User: The target is the DUF6973 domain-containing protein from Streptomyces cinereoruber.

Target sequence: MLLATFRKGRVNNAIRHFMWQTSLTFFYGARAAKRLGDAHEWGESGTDTKIDQHNNSVARSFAVRNWWSMLRWYYSGSFWWNLRHYALVYINKVYLKTRWP

Starting minibinder: MSERERERERERERKMEKLRDKYIKKMSKQAEKLIDEIEKEFKKSGKKDDEYLDKAIRNLLSKNKDKQKEILKEILEKGKKL

Folding the sequences together gives this model.
């Protein structure tokens, strides 16, 4: 029961971090996104931080590679839908992590 | 695809990257103070929950929204011409 709840929470956390870091990278660049991601993890360590830092890095790379696609999603009204979609694809392919290692 | 077509595609990619980087430089400069403030708030002692994170990000993404749309539209149109 509790283990299933933790797994769902970590999936939702991976989606949140992906969407957060991809959107920040799109609007303000990878440097700004990394600054805020690192500050959010400031003074923390352990498994959750390792997962978040990995997922943040994956998200920043995605947004850099796909910047023009994200621009098209922005003007087609599909921006957030696509970010959530790719977060789920990336979780399924284990590009985004929900456990450590 | 001919060698000339490959060179033209590489040149288009370079121009698109330069256009993206110009936009990002402009937007990060305009939001620099807010980004600094959020960074300092995130580094404060105490735990941040998911709702606080979402609120801070929404605030940052909504700042200068009309100007963001204007600049992004200009870049979209310029990118179509490359």
């Amino acid at each position: 029961m509790l283990l299933a709840t933790f797994r769902k929470g970590r999936v939702n956390n991976a989606i949140r971090h992906f969407m957060w870091q991809t959107s920040l990278t799109f609007f303000y660049g990878a440097r700004a996104a990394k600054r805020l991601g690192d500050a959010h993890e400031w003074g923390e360590s352990g498994t959750d931080t390792k997962i978040d830092q990995h997922n943040n890095s994956v998200a920043r790379s995605f947004a850099v590679r796909n910047w023009w696609s994200m621009l098209r999603w922005y003007y087609s009204g599909s921006f957030w839908w696509n970010l959530r979609h790719y977060a789920l694809v990336y979780i399924n392919k284990v590009y985004l992590k929900t456990r450590w290692p | 695809m001919s060698e000339r077509e490959r060179e033209r595609e590489r040149e288009r990619e370079r121009k698109m990257e330069k256009l993206r980087d110009k936009y990002i430089k402009k937007m990060s400069k305009q939001a620099e103070k807010l980004i600094d403030e959020i960074e300092k708030e995130f580094k404060k002692s105490g735990k941040k929950d998911d709702e606080y994170l979402d609120k801070a990000i929404r605030n940052l993404l909504s700042k200068n929204k009309d100007k963001q749309k204007e600049i992004l539209k200009e870049i979209l149109e310029k990118g179509k011409k490359l």

Reply: Every structure and binding outcome discussed here is a computational prediction, not a measurement.

User: Could you help me understand how the binder changes I57L and I75T affect recognition of the target?

Reply: Predicted recognition improves. At binder position 57, in helix 2, leucine keeps isoleucine's contacts with target W20 and L24 and also reaches L2, L3 and W80. In helix 3, T75 touches target W67 and W68 just as I75 does. Leucine's shape may suit this hydrophobic patch better, though neither change is tested alone. Both carry forward into the parent, the best design so far.

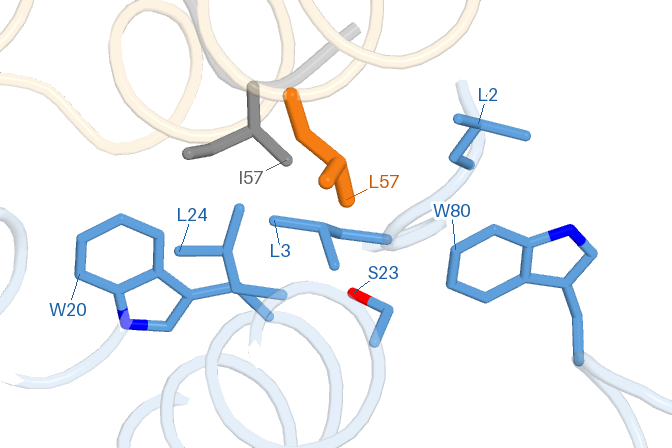
I57L beside target L2, L3, W20, S23, L24 and W80, with the old side chain gray, the new one orange and target residues blue. In every panel, a dashed line is a polar contact in that particular model; some don't hold up in repeat predictions, and the text doesn't count them.

User: Is binding lower or higher after E51N and R58E?

Reply: Neither; it is predicted to be essentially the same, so the parent stays. In helix 2, E51 only grazes target M1, whereas N51 hydrogen-bonds to target R7. E58 keeps arginine's contact with target M1 but loses L2. These small gains and losses may cancel.

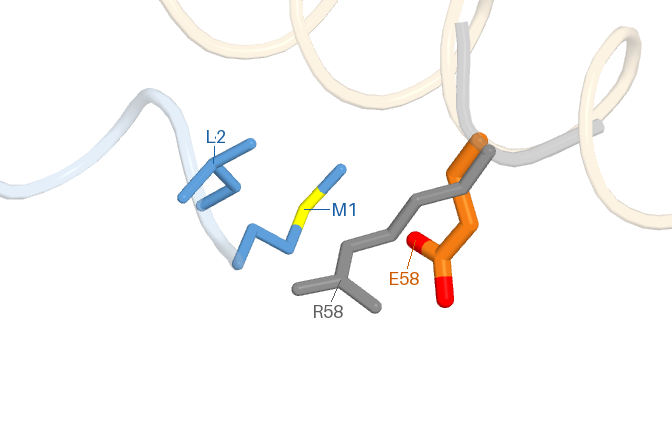
R58E with target M1 and L2.

User: My colleague thinks the S28Y, F42I variant binds more poorly than the parent. Is that true?

Reply: No, modelled binding is comparable, and the parent stands. In helix 1, S28 scarcely reaches target Y28, while tyrosine there packs against target A32 and hydrogen-bonds to R35. The smaller I42 retains phenylalanine's contacts with target L36, A39 and H40 but gives up W20, possibly offsetting that gain.

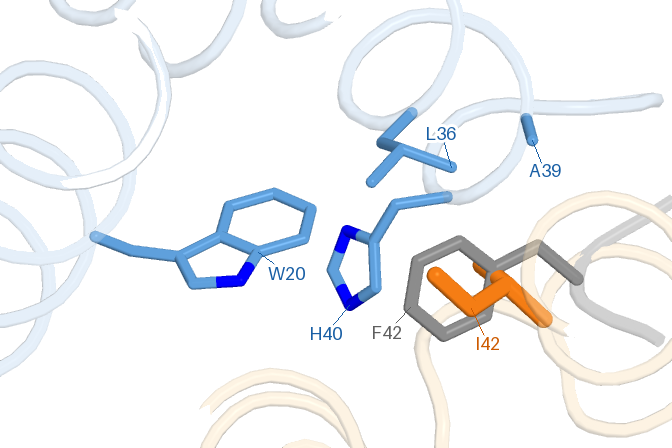
F42I with target W20, L36, A39 and H40.

User: Could I24H and S28L give the binder a tighter hold?

Reply: Yes, the predicted hold is tighter. In helix 1, I24 touches only target G29. H24 packs against target Y28, G29 and W67, and hydrogen-bonds to W67 and the backbone of T25 and F26. Histidine's flat, polar ring plausibly suits a site where aromatic side chains meet backbone groups. L28 also rests against target Y28, which serine hardly reaches. The pair shares the credit, and this variant becomes the parent.

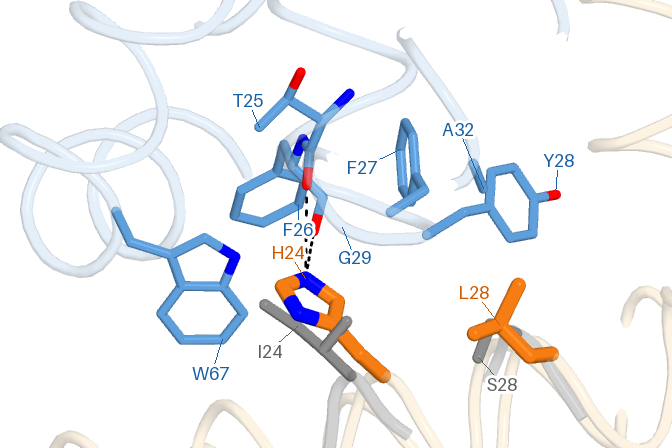
I24H and S28L with target T25, F26, F27, Y28, G29, A32 and W67.

User: How do L19N and F42L change affinity?

Reply: They are predicted to lower it sharply, so neither is kept. In helix 1, N19 still touches target W68 as leucine does. L42 keeps target W20, A39 and H40 and adds L36, although binder I35 loses L36. These modest differences do not explain so large a drop.

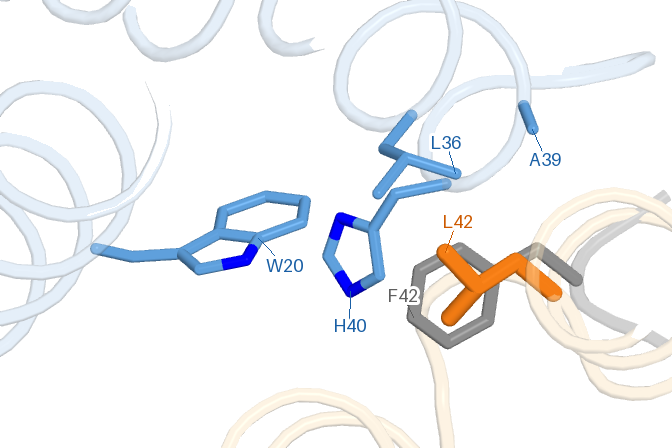
F42L with target W20, L36, A39 and H40.

User: Does pairing F42L with Y23F weaken the interaction?

Reply: No, the modelled interaction is essentially unaffected, and the parent remains. In helix 1, F23 lies against target F27 and W67 like tyrosine, suggesting that the hydroxyl is dispensable. L42 again adds target L36 to phenylalanine's contacts. Its tolerance here points toward L19N, or that particular pairing, as the cause of the previous drop.

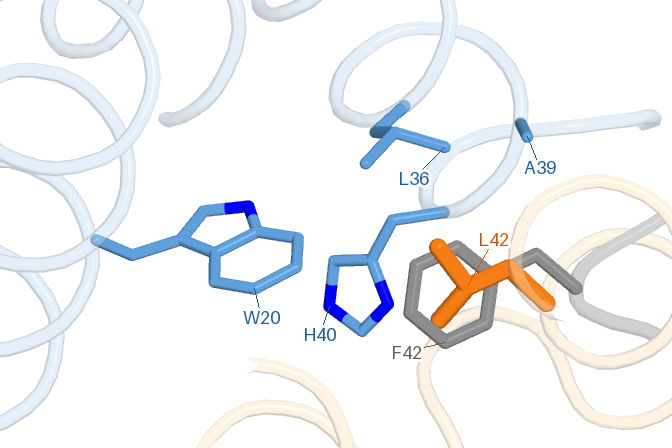
F42L, in the variant with Y23F, beside target W20, L36, A39 and H40.

User: What effect do I35Q and D50R have on recognition?

Reply: Predicted recognition suffers badly, and both are dropped. In the parent, I35 in helix 1 packs against target Y28 and L36, and D50 in helix 2 forms a salt bridge with target R16. The variant has no reliable bound arrangement, so its contacts are unknown. Glutamine may suit the hydrophobic patch poorly, arginine may repel R16, or both.

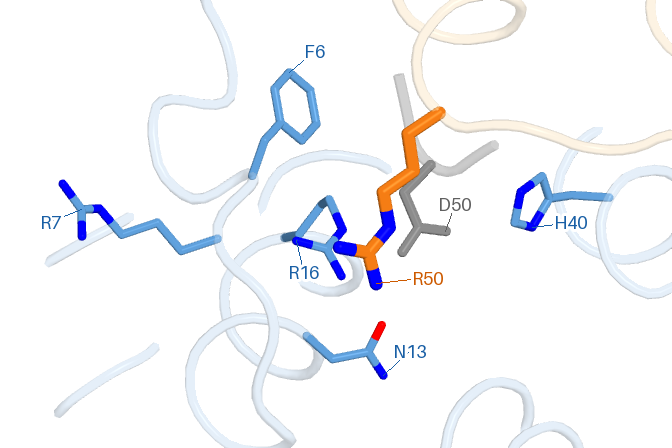
D50R, with the variant laid onto the parent's pose, near target F6, R7, N13, R16 and H40.

User: Do I38V and D50W leave binding lower or higher?

Reply: Neither; computed binding is about level, so the parent is retained. In helix 1, V38 keeps isoleucine's contact with target L36. W50 gives up the salt bridge but packs against target R16 and L3. The bridge thus seems replaceable, perhaps because an aromatic ring can lie favorably against arginine.

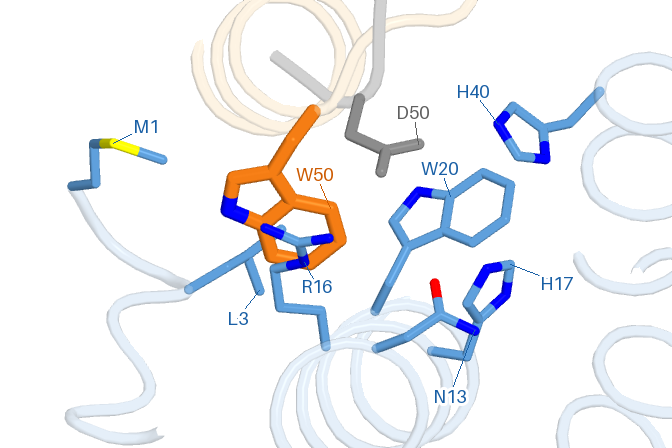
D50W with target M1, L3, N13, R16, H17, W20 and H40.

User: Is my colleague right that I38V with R58F binds more poorly than the parent?

Reply: Yes, the prediction agrees, and the variant is set aside. V38 still meets target L36, but F58 loses arginine's packing against target L2 and only brushes M1. Binder L53 also loses target H17 and H40. Since I38V is tolerated alongside D50W, R58F is the likelier cause.

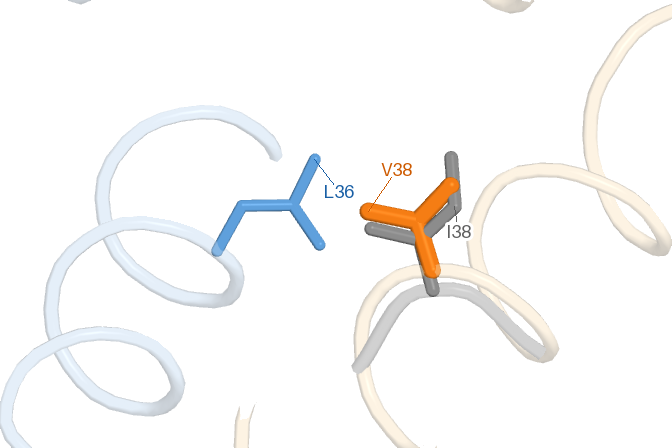
I38V with target L36.

User: Could K43V and L53S tighten the hold?

Reply: No, the modelled hold is looser, so the parent stays. V43, in helix 1, preserves lysine's contacts with target A39 and W42. L53, in helix 2, spans target R16, H17, W20 and H40, whereas S53 retains only W20, with a backbone hydrogen bond. Serine is probably too small and polar to fill this largely aromatic site.

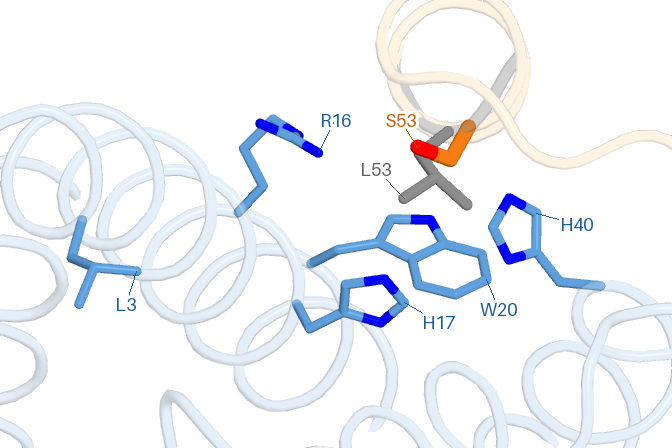
L53S with target L3, R16, H17, W20 and H40.

User: What do K47S and L53Y do to affinity?

Reply: They are expected to lower it, and neither carries forward. K47, in the loop after helix 1, packs against target H40, E41 and E44 and forms salt bridges with E41 and D52. S47 manages only a backbone hydrogen bond to H40. Y53 keeps target W20 and H40 but loses R16 and H17. Either change could be responsible, though both serine and tyrosine at 53 miss contacts that leucine makes.

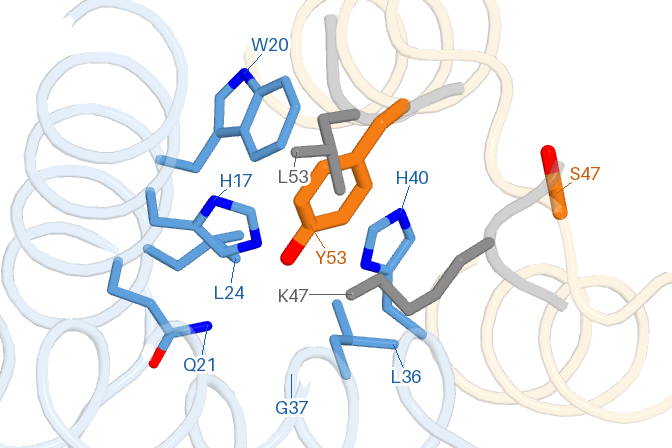
L53Y and K47S with target H17, W20, Q21, L24, L36, G37 and H40.

User: Do K47N and K73E weaken the interaction?

Reply: No, the predicted interaction is much the same, and the parent is unchanged. N47 makes no lasting target contact, although neighboring binder K48 gains a salt bridge with target E44. In helix 3, E73 loses the backbone hydrogen bond to target Y75 and only skims it. K47's bridges seem dispensable here, perhaps because K48 compensates, which shifts suspicion in the previous variant toward L53Y.

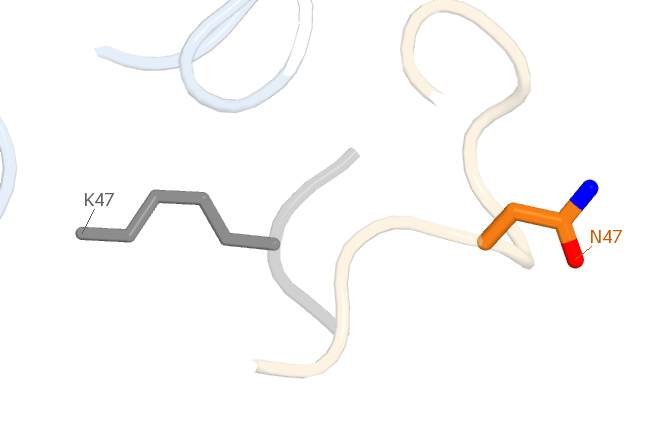
K47N, with the parent laid onto the variant's pose and no target residue close enough to draw.

User: I wonder how L57F and K73F affect recognition.

Reply: Recognition suffers in the prediction, so both are discarded. F57 keeps leucine's contacts with target L2, L3, W20 and W80 and adds S23, L24 and F27, while F73 retains the backbone hydrogen bond to target Y75. However, binder L53 loses target H17, and binder A56 loses W20. The larger ring at 57 may displace its neighbors, though K73F could contribute. Touching more residues need not mean a better fit.

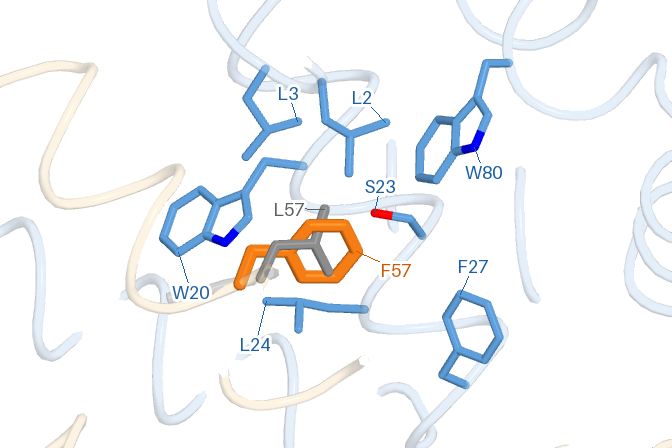
L57F with target L2, L3, W20, S23, L24, F27 and W80.

User: After E51D and R58S, is binding lower or higher?

Reply: Neither; modelled binding is about equal, and the parent stands. Neither acidic residue at 51 contacts the target consistently, and S58 only grazes target L2, where arginine packs. With both serine and glutamate tolerated at 58, losing L2 seems insufficient to explain the R58F result.

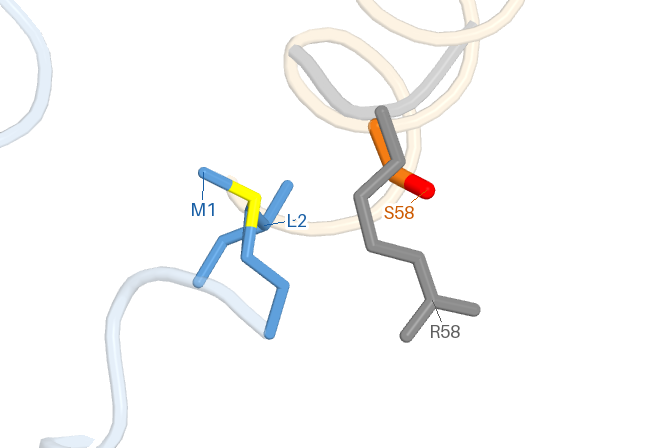
R58S with target M1 and L2.

User: My colleague expects Y23K with K69R to bind more poorly than the parent. What is your opinion?

Reply: Predicted binding is indeed far poorer, and neither change is kept. K23 retains target W67 but loses F27, and the binder shifts on the target. In helix 3, K69 hardly touches target Y75 and R69 has no stable contact, so little is lost there. Given that phenylalanine is tolerated at 23, losing the aromatic ring is the likelier cause.

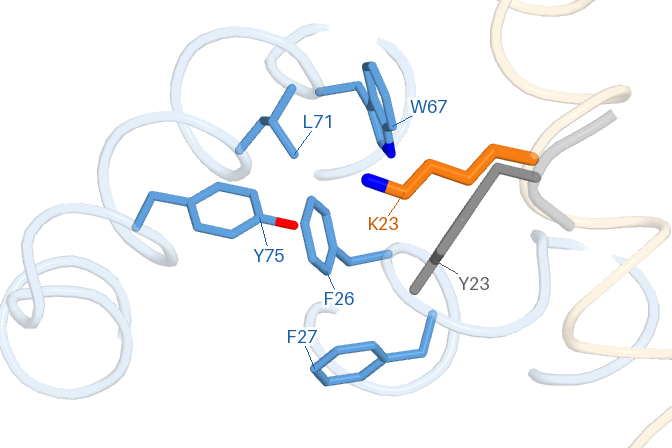
Y23K with target F26, F27, W67, L71 and Y75.

User: Might E39R and L60E give a tighter hold?

Reply: No, the computed hold is much looser, so the parent remains. In helix 1, E39 forms a salt bridge with target R35. R39 instead puts a like charge beside it, and binder D36 loses its own bridge to R35. In helix 2, L60 packs against target Y28 and makes a backbone hydrogen bond to it, whereas E60 scarcely touches it. Repulsion and lost packing are both plausible causes.

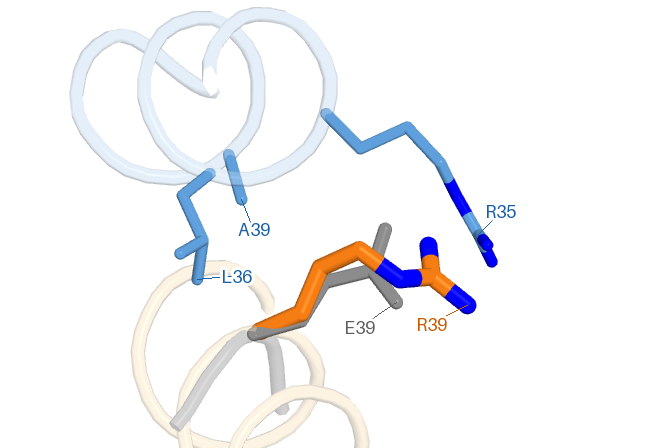
E39R with target R35, L36 and A39.

User: How is affinity changed by L19E and K47R?

Reply: It is predicted to stay about the same, and the parent is kept. R47 preserves lysine's contacts, including salt bridges with target E41 and D52, and adds packing against D48. E19 still lies against target W68. Since glutamate is tolerated here, polarity alone does not explain the drop with L19N.

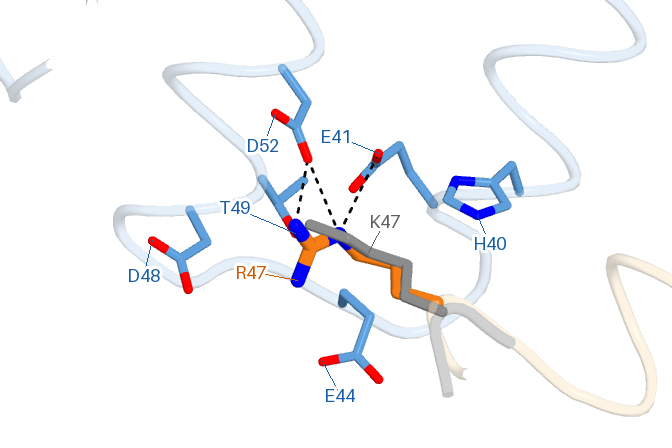
K47R with target H40, E41, E44, D48, T49 and D52.

User: Is the interaction weakened by M16L and M27F?

Reply: Yes, the modelled interaction weakens, and neither is adopted. In helix 1, L16 keeps methionine's contact with target W68, and the new phenylalanine at 27 keeps target F27 and Y28. Binder L53 loses target H17 and binder A56 loses W20, but tolerated variants also lose the H17 contact, so the cause is unclear.

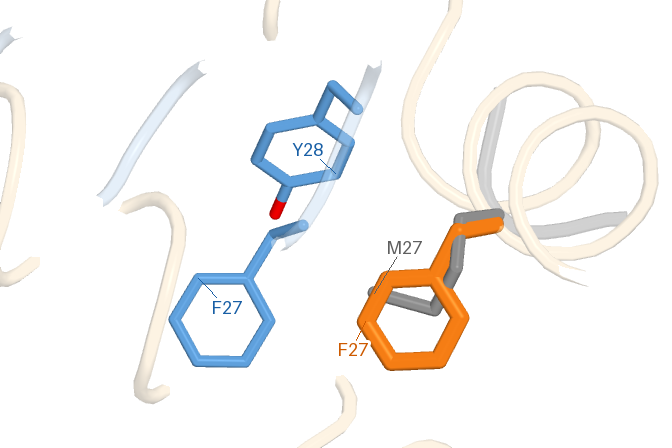
Binder M27F with target F27 and Y28.

User: Which design is best overall, and what does this target want from a binder?

Reply: The current parent, carrying I24H, S28L, I57L and I75T, is predicted to bind better than the start, with a confidently modelled interface.

Final sequence: MSERERERERERERKMEKLRDKYHKKMLKQAEKLIDEIEKEFKKSGKKDDEYLDKALRNLLSKNKDKQKEILKETLEKGKKL

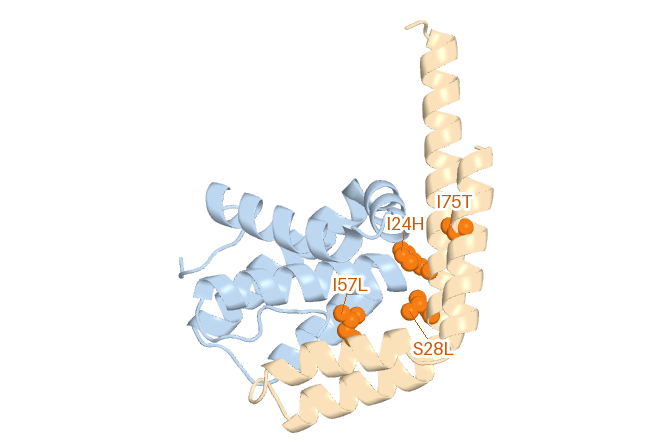
The final complex, with the target pale blue, the binder pale orange and side chains that differ from the start as orange spheres.

The predictions favor hydrophobic packing over the target's aromatic surface, supported by well-placed polar groups. Binder helix 1 does best with an aromatic ring at 23 against target F27 and W67, histidine at 24 bonding to the target backbone and W67, and leucine at 28 against target Y28. They favor keeping binder I35 and L60 near that same Y28, a sizable hydrophobic residue at 42, and acidic D36 and E39 facing target R35.

In helix 2, they favor leucine at both 53 and 57, around target W20. In helix 3, binder L72 and L76 cover target L71 and Y75, while T75 meets target W67. Binder positions 47 and 51 appear more forgiving, and 50 accepts aspartate or tryptophan.

The predictions argue against positive charge facing target R16 or R35, polar replacements at binder 23, 35 or 60, serine or tyrosine at 53, and phenylalanine at 57 or 58. Variants containing L19N or the M16L, M27F pair also lose ground, for unclear reasons. Because the changes come in pairs, each single-position preference remains an inference.